The starting design is a 125-residue nanobody against small ribosomal subunit protein bS6 from Saganbacteria. It sits across a helix and the neighbouring strands of the target, with CDR1 along a strand, CDR3 on the helix and CDR2 reaching both. All structures and binding outcomes here come from computation, and none has been measured.

Target sequence: MRDYEALVILKPILTEEQVASFVARAKKKIESKNGEFVKVENMGNRKLPFRMNKHKSEKDGLFILIKFKGEGDIVFALRDDFRIQEDILRHLISHVSEDQKVLIEELEVEHVAEVKEAN

Starting binder sequence: QVQLQESGGGLVQPGGSLRLSCAASGLTNGLYNMGWFRQAPGKEREFVAMIRAIFGSTDYADSVKGRFTISRDNGKNTVYLQMDSLKPEDTAVYYCAAQDFLARNPRKISDYISWGQGTQVTVSS

The predicted pose of the binder on its target:
């Protein structure tokens, strides 16, 4: 199993219950792909460094970091699920292992191209 | 398997302070609301304080508001209960407990799925 991190920027107006539901959904998706949900960290509201396509007037976002383990298509499955959620302003999924730097760069190129197109 | 380990209990004079710690293991970090309950001899176990997963919002029993503070170490599965201005009425066994982060009632004992063994706090002159 490989170690991953998902940095997710949510709308800053979400309630505690809505954020908990987002985390529960992510956990369910990870586990449905035989992954392991490791940790969630609330990094708080932070100013966005640039405009987002959906929310060009938004100045802040709620930064949530999800750490998980998985194999196979888990990253693509999770990314696809994030893409359809209106409450997500931006997301980035990265591999944490040094032995998997090439894989992280490959996923980042795919995510960066998609994120840049959506921005 | 969630496992909870309390520490920091003891004997203290009225007006004194204690800090309880609860180390959790076997948790998926960040997916549990954490609470403190207490049970005095001959009484039912009662809610003291809780801190929610993710946002870390807190709730306190009226009897301890302003005197007790619950907090959580960032990134570590450790929860603290700072108890100031202690009274003889605070004498009890204090239990750390965990409930699922989606639980609907943060004060309901039956919604807590894991419990520590308890630590004795005694407030007497």
């Amino acid at each position: 199993m490989r170690d991953y991190e998902a940095l997710v920027i949510l709308k800053p107006i979400l309630t505690e219950e809505q954020v908990a539901s987002f985390v529960a959904r992510a956990k369910k998706k990870i586990e449905s792909k035989n992954g392991e949900f490791v940790k969630v960290e609330n990094m708080g509201n932070r100013k966005l460094p640039f405009r987002m396509n959906k929310h060009k007037s938004e100045k802040d976002g709620l930064f949530i970091l999800i750490k998980f383990k998985g194999e196979g298509d888990i990253v693509f499955a999770l990314r696809d699920d994030f893409r359809i959620q209106e409450d997500i302003l931006r997301h980035l999924i990265s591999h944490v292992s040094e032995d998997q730097k090439v894989l992280i760069e490959e996923l980042e190129v795919e995510h960066v191209a998609e994120v840049k197109e959506a921005n | 398997q969630v496992q909870l380990q309390e520490s920091g209990g003891g004997l203290v004079q009225p007006g004194g302070s204690l800090r309880l710690s609860c180390a959790a293991s076997g948790l998926t970090n960040g997916l549990y609301n954490m609470g403190w309950f207490r049970q005095a001899p001959g009484k039912e176990r009662e809610f003291v304080a809780m801190i929610r997963a993710i946002f870390g919002s807190t709730d306190y029993a009226d009897s301890v508001k302003g005197r007790f503070t619950i907090s959580r170490d960032n990134g570590k599965n450790t929860v603290y209960l700072q108890m100031d201005s202690l009274k003889p009425e605070d004498t009890a066994v204090y239990y750390c407990a965990a409930q699922d982060f989606l639980a609907r009632n943060p004060r309901k004992i039956s919604d807590y799925i894991s419990w520590g063994q308890g630590t004795q706090v005694t407030v007497s002159s």

Residues are numbered sequentially along each chain, not by an antibody scheme. In CDR1, N29 makes a backbone-to-backbone hydrogen bond with target V40, and L31 rests against target K27 and F37. In CDR2, I54 touches target V23 and N42, F55 lies on target E16, V19 and L62, and R52 and S57 also meet E16. In CDR3, F101 and L102 cover the target helix around A20 and A24. Each variant is made from the parent sequence, meaning the best design so far, and every edit is to the binder.

The first variant is N29→W/I54→K. N29 pairs with the backbone of target V40, while I54 leans on target V23 and has a backbone hydrogen bond with N42. Predicted affinity for the target after these edits is greatly reduced. The binder has no reliable pose. A lysine beside nonpolar V23 may be costly to bury, though the bulky tryptophan could also contribute.

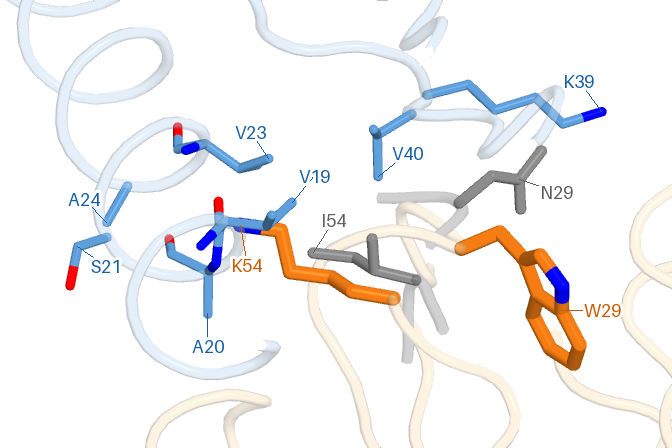
I54→K and N29→W are laid onto the parent pose near target V23, K39 and V40, with old side chains in gray, new ones in orange and target residues in blue. Each close-up shows one of several predicted models, with close polar atoms joined by dashes; a bond that most other predictions lack is treated as absent in the text.

In T28→R/R52→M/F55→Y, the old T28 grazes target V38 and K39, R52 rests on target E16, and F55 covers E16, V19 and L62. Relative to the parent sequence, the edits seem to disfavor complex formation in the prediction. The placement is too uncertain to give new contacts. Removing a positive charge beside E16 and adding a hydroxyl near nonpolar side chains are both plausible costs.

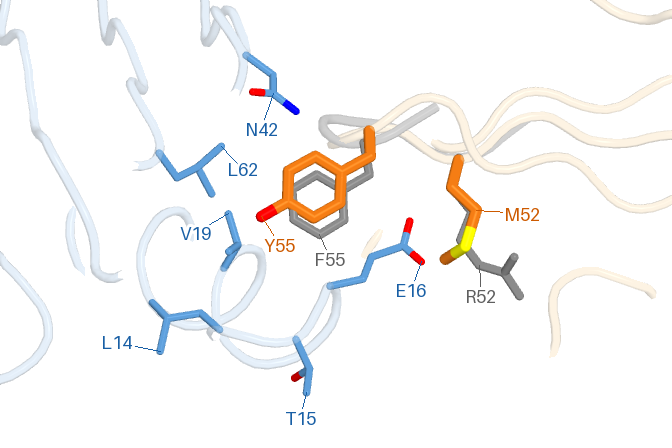
F55→Y and R52→M are overlaid on the parent pose beside target E16, V19 and L62.

N29→R/G30→F/F55→K changes the residue bonded to target V40, a glycine that brushes V40, and the ring lying on target E16, V19 and L62. The computed verdict on this variant is strongly detrimental. No dependable complex emerges. Lysine is probably a poor partner for V19 and L62, and replacing glycine may also restrict the shape of CDR1.

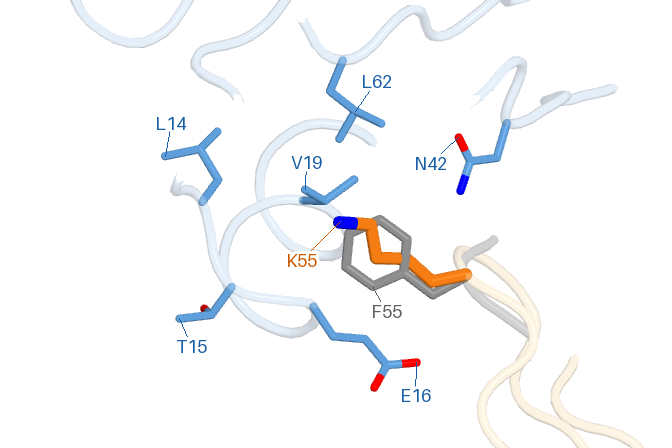
F55→K is placed on the parent pose among target E16, V19, N42 and L62.

A53→T/S57→Q centres on target E16, which A53 touches lightly and S57 holds by a hydrogen bond. Per the model, binding moves downward relative to the parent sequence. The new contacts are unresolved. Glutamine can also form hydrogen bonds, but it may be too long to reproduce the geometry of serine, and threonine may crowd position 53.

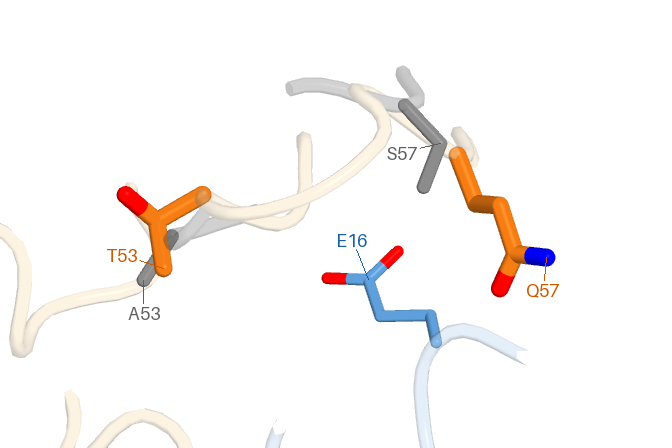
S57→Q and A53→T are shown with target E16.

N29→V/S57→F replaces the hydrogen-bond partners of target V40 and E16, respectively. Going by the prediction, it probably binds far worse than the parent sequence. The binder finds no convincing position. Phenylalanine has no hydroxyl to offer the E16 carboxylate, a likely penalty that cannot be separated from the effect of the valine.

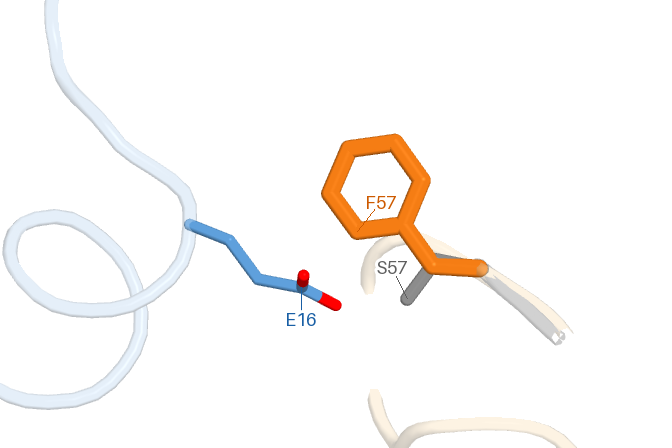
S57→F is superimposed on the parent pose next to target E16.

In N29→Y/L31→D/I54→V, the original N29 bonds to target V40, L31 lies against K27 and F37, and I54 meets V23 and N42. The modelled interaction with the target is greatly weakened. There is no trustworthy pose to inspect. Lost nonpolar contact is a reasonable guess, since aspartate puts a charge where leucine meets an aromatic ring and valine has less reach than isoleucine.

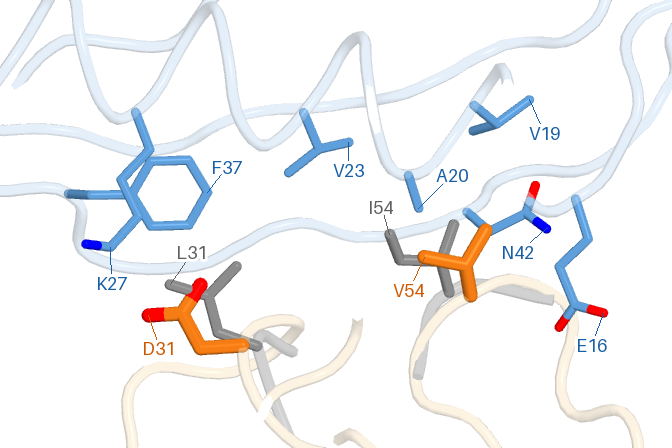
I54→V and L31→D are laid onto the parent pose near target V23, K27 and F37.

T28→F/N29→E alters the stretch along the target strand, where T28 skims V38 and K39 and N29 pairs with V40. Expected affinity after the two edits is reduced. The docking is uncertain. Because the V40 bond uses only backbone atoms, the original contacts do not readily explain the loss, although a change in loop shape is possible.

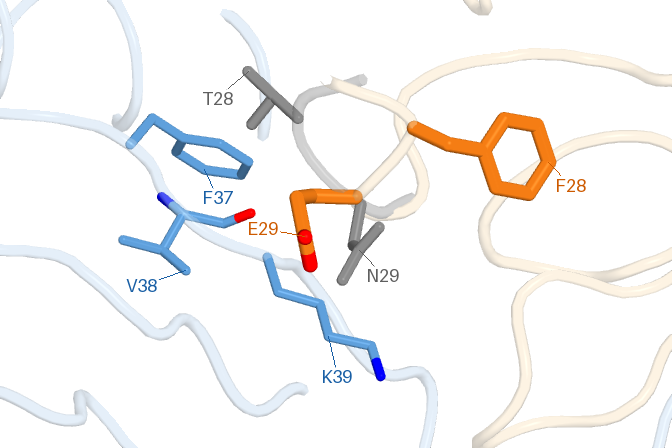
N29→E and T28→F appear beside target F37, V38 and K39.

N29→S/L31→D/L102→Q changes the partner of target V40, the leucine on target K27 and F37, and the leucine on target A20 and A24. Relative to the parent sequence, this combination seems to disfavor the computed complex. No pose is well supported. Both variants carrying L31→D fare poorly, which suggests that any attraction to K27 fails to replace leucine's packing, but neither isolates that edit.

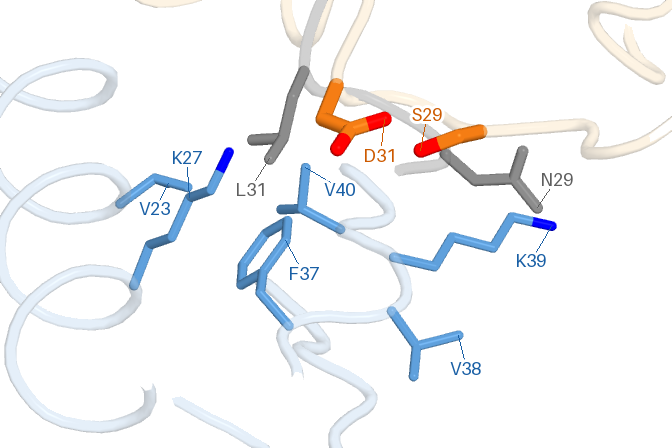
L31→D and N29→S are shown with target K27, F37 and V40.

In T28→F/A53→Y/F55→E, T28 has only glancing contact with target V38 and K39, as A53 does with E16, whereas F55 sits against E16, V19 and L62. The predicted effect is strongly detrimental. The complex cannot be placed with confidence. Glutamate at 55 would give up nonpolar contact and bring a negative charge close to E16, and the added rings may not fit.

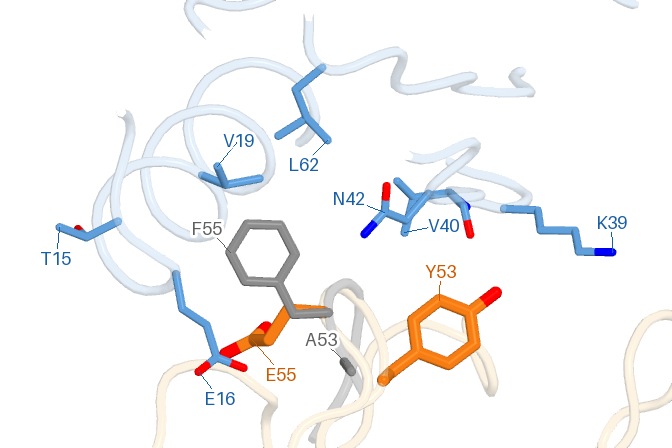
F55→E and A53→Y are overlaid on the parent pose around target E16, V19 and L62.

N33→H/R104→K edits a CDR1 residue and a CDR3 residue, neither in consistent contact with the target. Per the model, binding moves sharply upward, and this variant becomes the parent sequence. K104 forms a salt bridge with target E17, while H33 still has no regular partner on the target. The new charge pair is the visible candidate for the gain. Arginine is positive too, so lysine's length or shape may suit the site better, and an indirect effect of H33 remains possible.

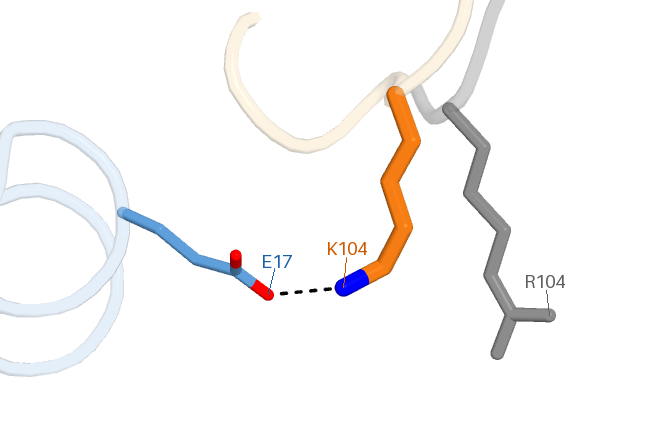
R104→K is shown with target E17.

F55→L/S57→T/L102→E replaces the ring on target E16, V19 and L62, the serine bonded to E16, and the leucine over target A20 and A24. As modelled, it probably binds better than the parent sequence, and its edits are carried forward alongside H33 and K104. L55 keeps the ring's packing partners and adds a backbone hydrogen bond with E16. T57 retains the hydrogen bond to E16, and E102 touches A24 but not A20. Nearby, binder I54 gains a backbone hydrogen bond with E16 and contact with V19, and binder R52 rests on E16 again. The smaller leucine may let CDR2 settle closer, though no single edit can take the credit.

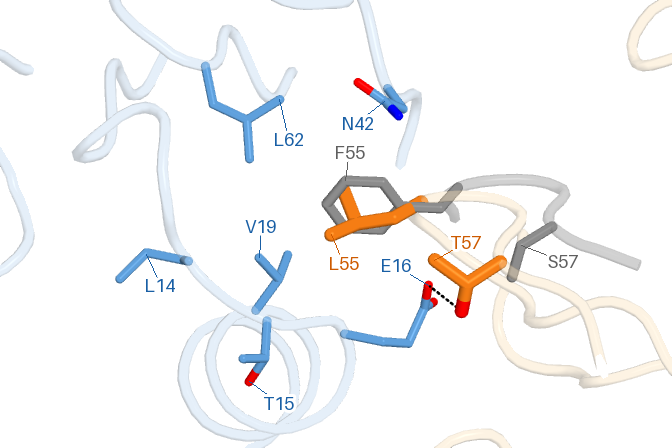
F55→L and S57→T appear among target E16, V19, N42 and L62.

In I54→T/T57→N/F101→Y, the parent's I54 covers target V19, A20 and V23 and has backbone hydrogen bonds with E16 and N42. T57 bonds to E16, and F101 lies over target A20, V23 and A24. In this variant, the predicted interaction is much weaker. No clear binding position remains. The edits at 54 and 101 both bring hydroxyls to a nonpolar helix face, where they would probably shed water without finding a partner.

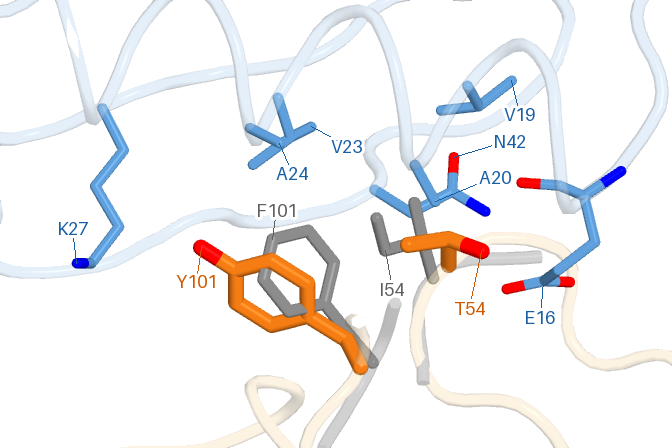
I54→T and F101→Y are placed on the parent pose against target V19, A20, V23 and A24.

L31→I/T57→E/F101→W changes the residues meeting target K27 and F37, target E16, and the A20, V23 and A24 patch, respectively. Computed affinity after these edits is greatly reduced. I31 now touches V40 instead, E57 lies against E16 and bonds to its backbone, and W101 covers the same helix patch as before. Binder N29 loses its bond with V40, and I54 loses V23. The altered shapes may push the loops out of register, and the two glutamates may repel each other.

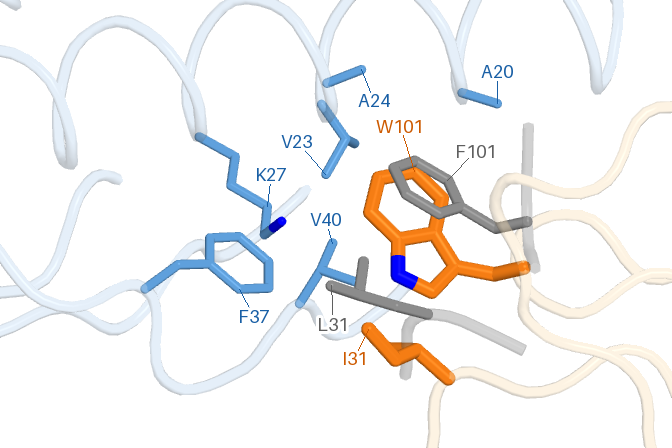
F101→W and L31→I are shown with target A20, V23, A24, K27, F37 and V40.

In L31→S/F101→V/E102→M, the outgoing L31 contacts target K27 and F37, F101 spans A20, V23 and A24, and E102 touches A24. Relative to the parent sequence, the edits seem to strongly disfavor complex formation in the model. S31 only grazes K27, V101 reaches just A20, and binder T57 loses its bond to E16. M102 spreads over target A20, S21 and A24, but apparently cannot make up for the smaller side chains at 31 and 101.

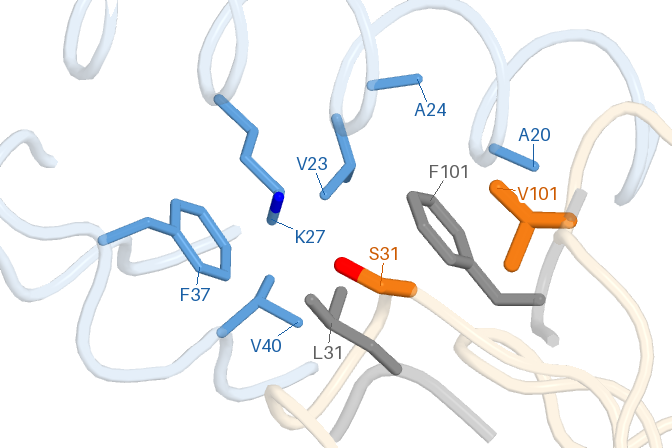
L31→S and F101→V appear near target A20, V23, K27 and F37.

L31→V/L55→Y/T57→K replaces the leucine on target K27 and F37, the leucine on E16, V19 and L62, and the threonine bonded to E16. The modelled verdict is heavily detrimental. The pose is too doubtful for contacts to be read. Lysine might attract E16, but is probably too long to stand in for a short hydroxyl side chain. Tyrosine may also crowd position 55, and valine may fall short of F37.

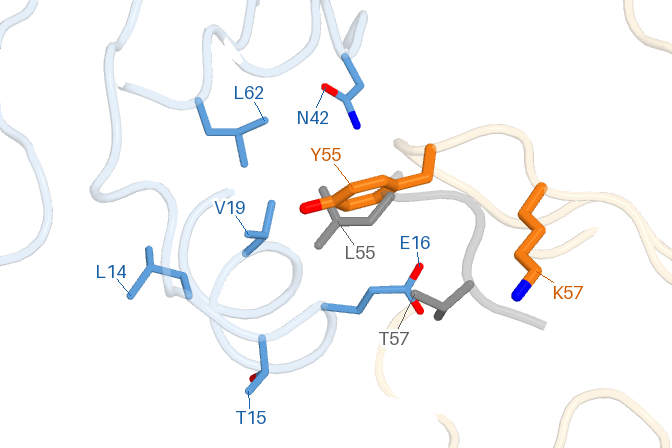
L55→Y and T57→K are shown beside target E16, V19 and L62.

In N29→H/R52→K/L55→I, the parent's N29 pairs with target V40, R52 leans on E16, and L55 contacts E16, V19 and L62, with a backbone hydrogen bond to E16. Per the model, binding moves steeply downward. H29 keeps the V40 bond and touches target K39, and K52 forms a salt bridge with E16. Binder T28, L31 and T57 gain packing against F37, V40 and E16, respectively. However, I55 loses L62 and its E16 hydrogen bond, while I54 loses its own E16 bond along with V19 and A20. The close seating of CDR2 seems to matter more than the added contacts, and isoleucine's branch near the backbone may be what disturbs it.

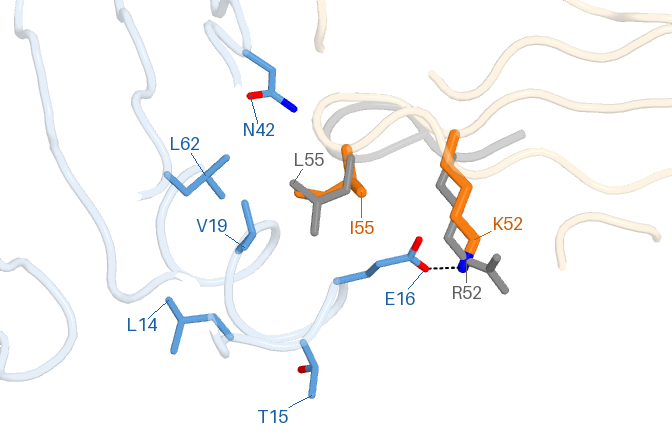
L55→I and R52→K appear with target E16, V19, N42 and L62.

The best design overall is N33→H/F55→L/S57→T/L102→E/R104→K. It is predicted to bind far better than the starting design, and its interface is modelled with confidence.

Final binder sequence: QVQLQESGGGLVQPGGSLRLSCAASGLTNGLYHMGWFRQAPGKEREFVAMIRAILGTTDYADSVKGRFTISRDNGKNTVYLQMDSLKPEDTAVYYCAAQDFEAKNPRKISDYISWGQGTQVTVSS

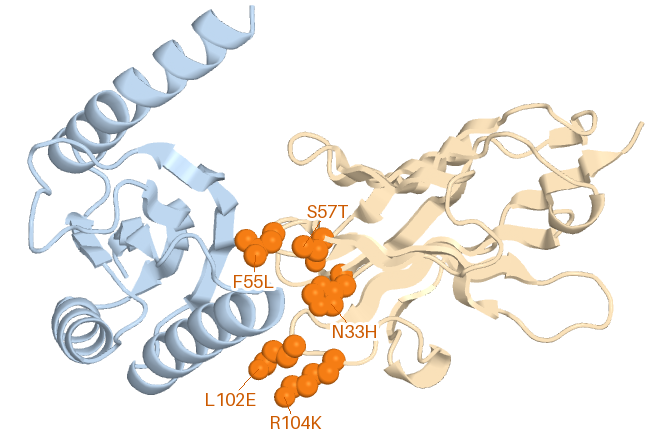
The whole final complex is shown with the target in pale blue, the binder in pale orange and the side chains that differ from the start as orange spheres.

Against this target, the predictions favor well-fitted nonpolar side chains bordered by hydrogen bonds, although each preference is inferred from edits made in groups. The core is binder I54 and F101 on the helix face formed by target V19, A20, V23 and A24, with L55 reaching target L62 and L31 lying on target K27 and F37. Target E16 is best served by a short hydroxyl side chain at binder 57, arginine at 52 and backbone hydrogen bonds involving 54 and 55. At the edges, the favored design keeps N29 paired with target V40 and places K104, introduced together with H33, against target E17. Binder position 102 can accommodate glutamate.

The predictions disfavor charged or polar side chains at binder 31, 54, 55 and 101, and long or bulky ones at 57. Even similar replacements, such as isoleucine at 31 or 55 and tryptophan at 101, occur only in variants that fare poorly. They also argue against adding contacts, even a salt bridge, at the cost of loosening CDR2 from the target helix.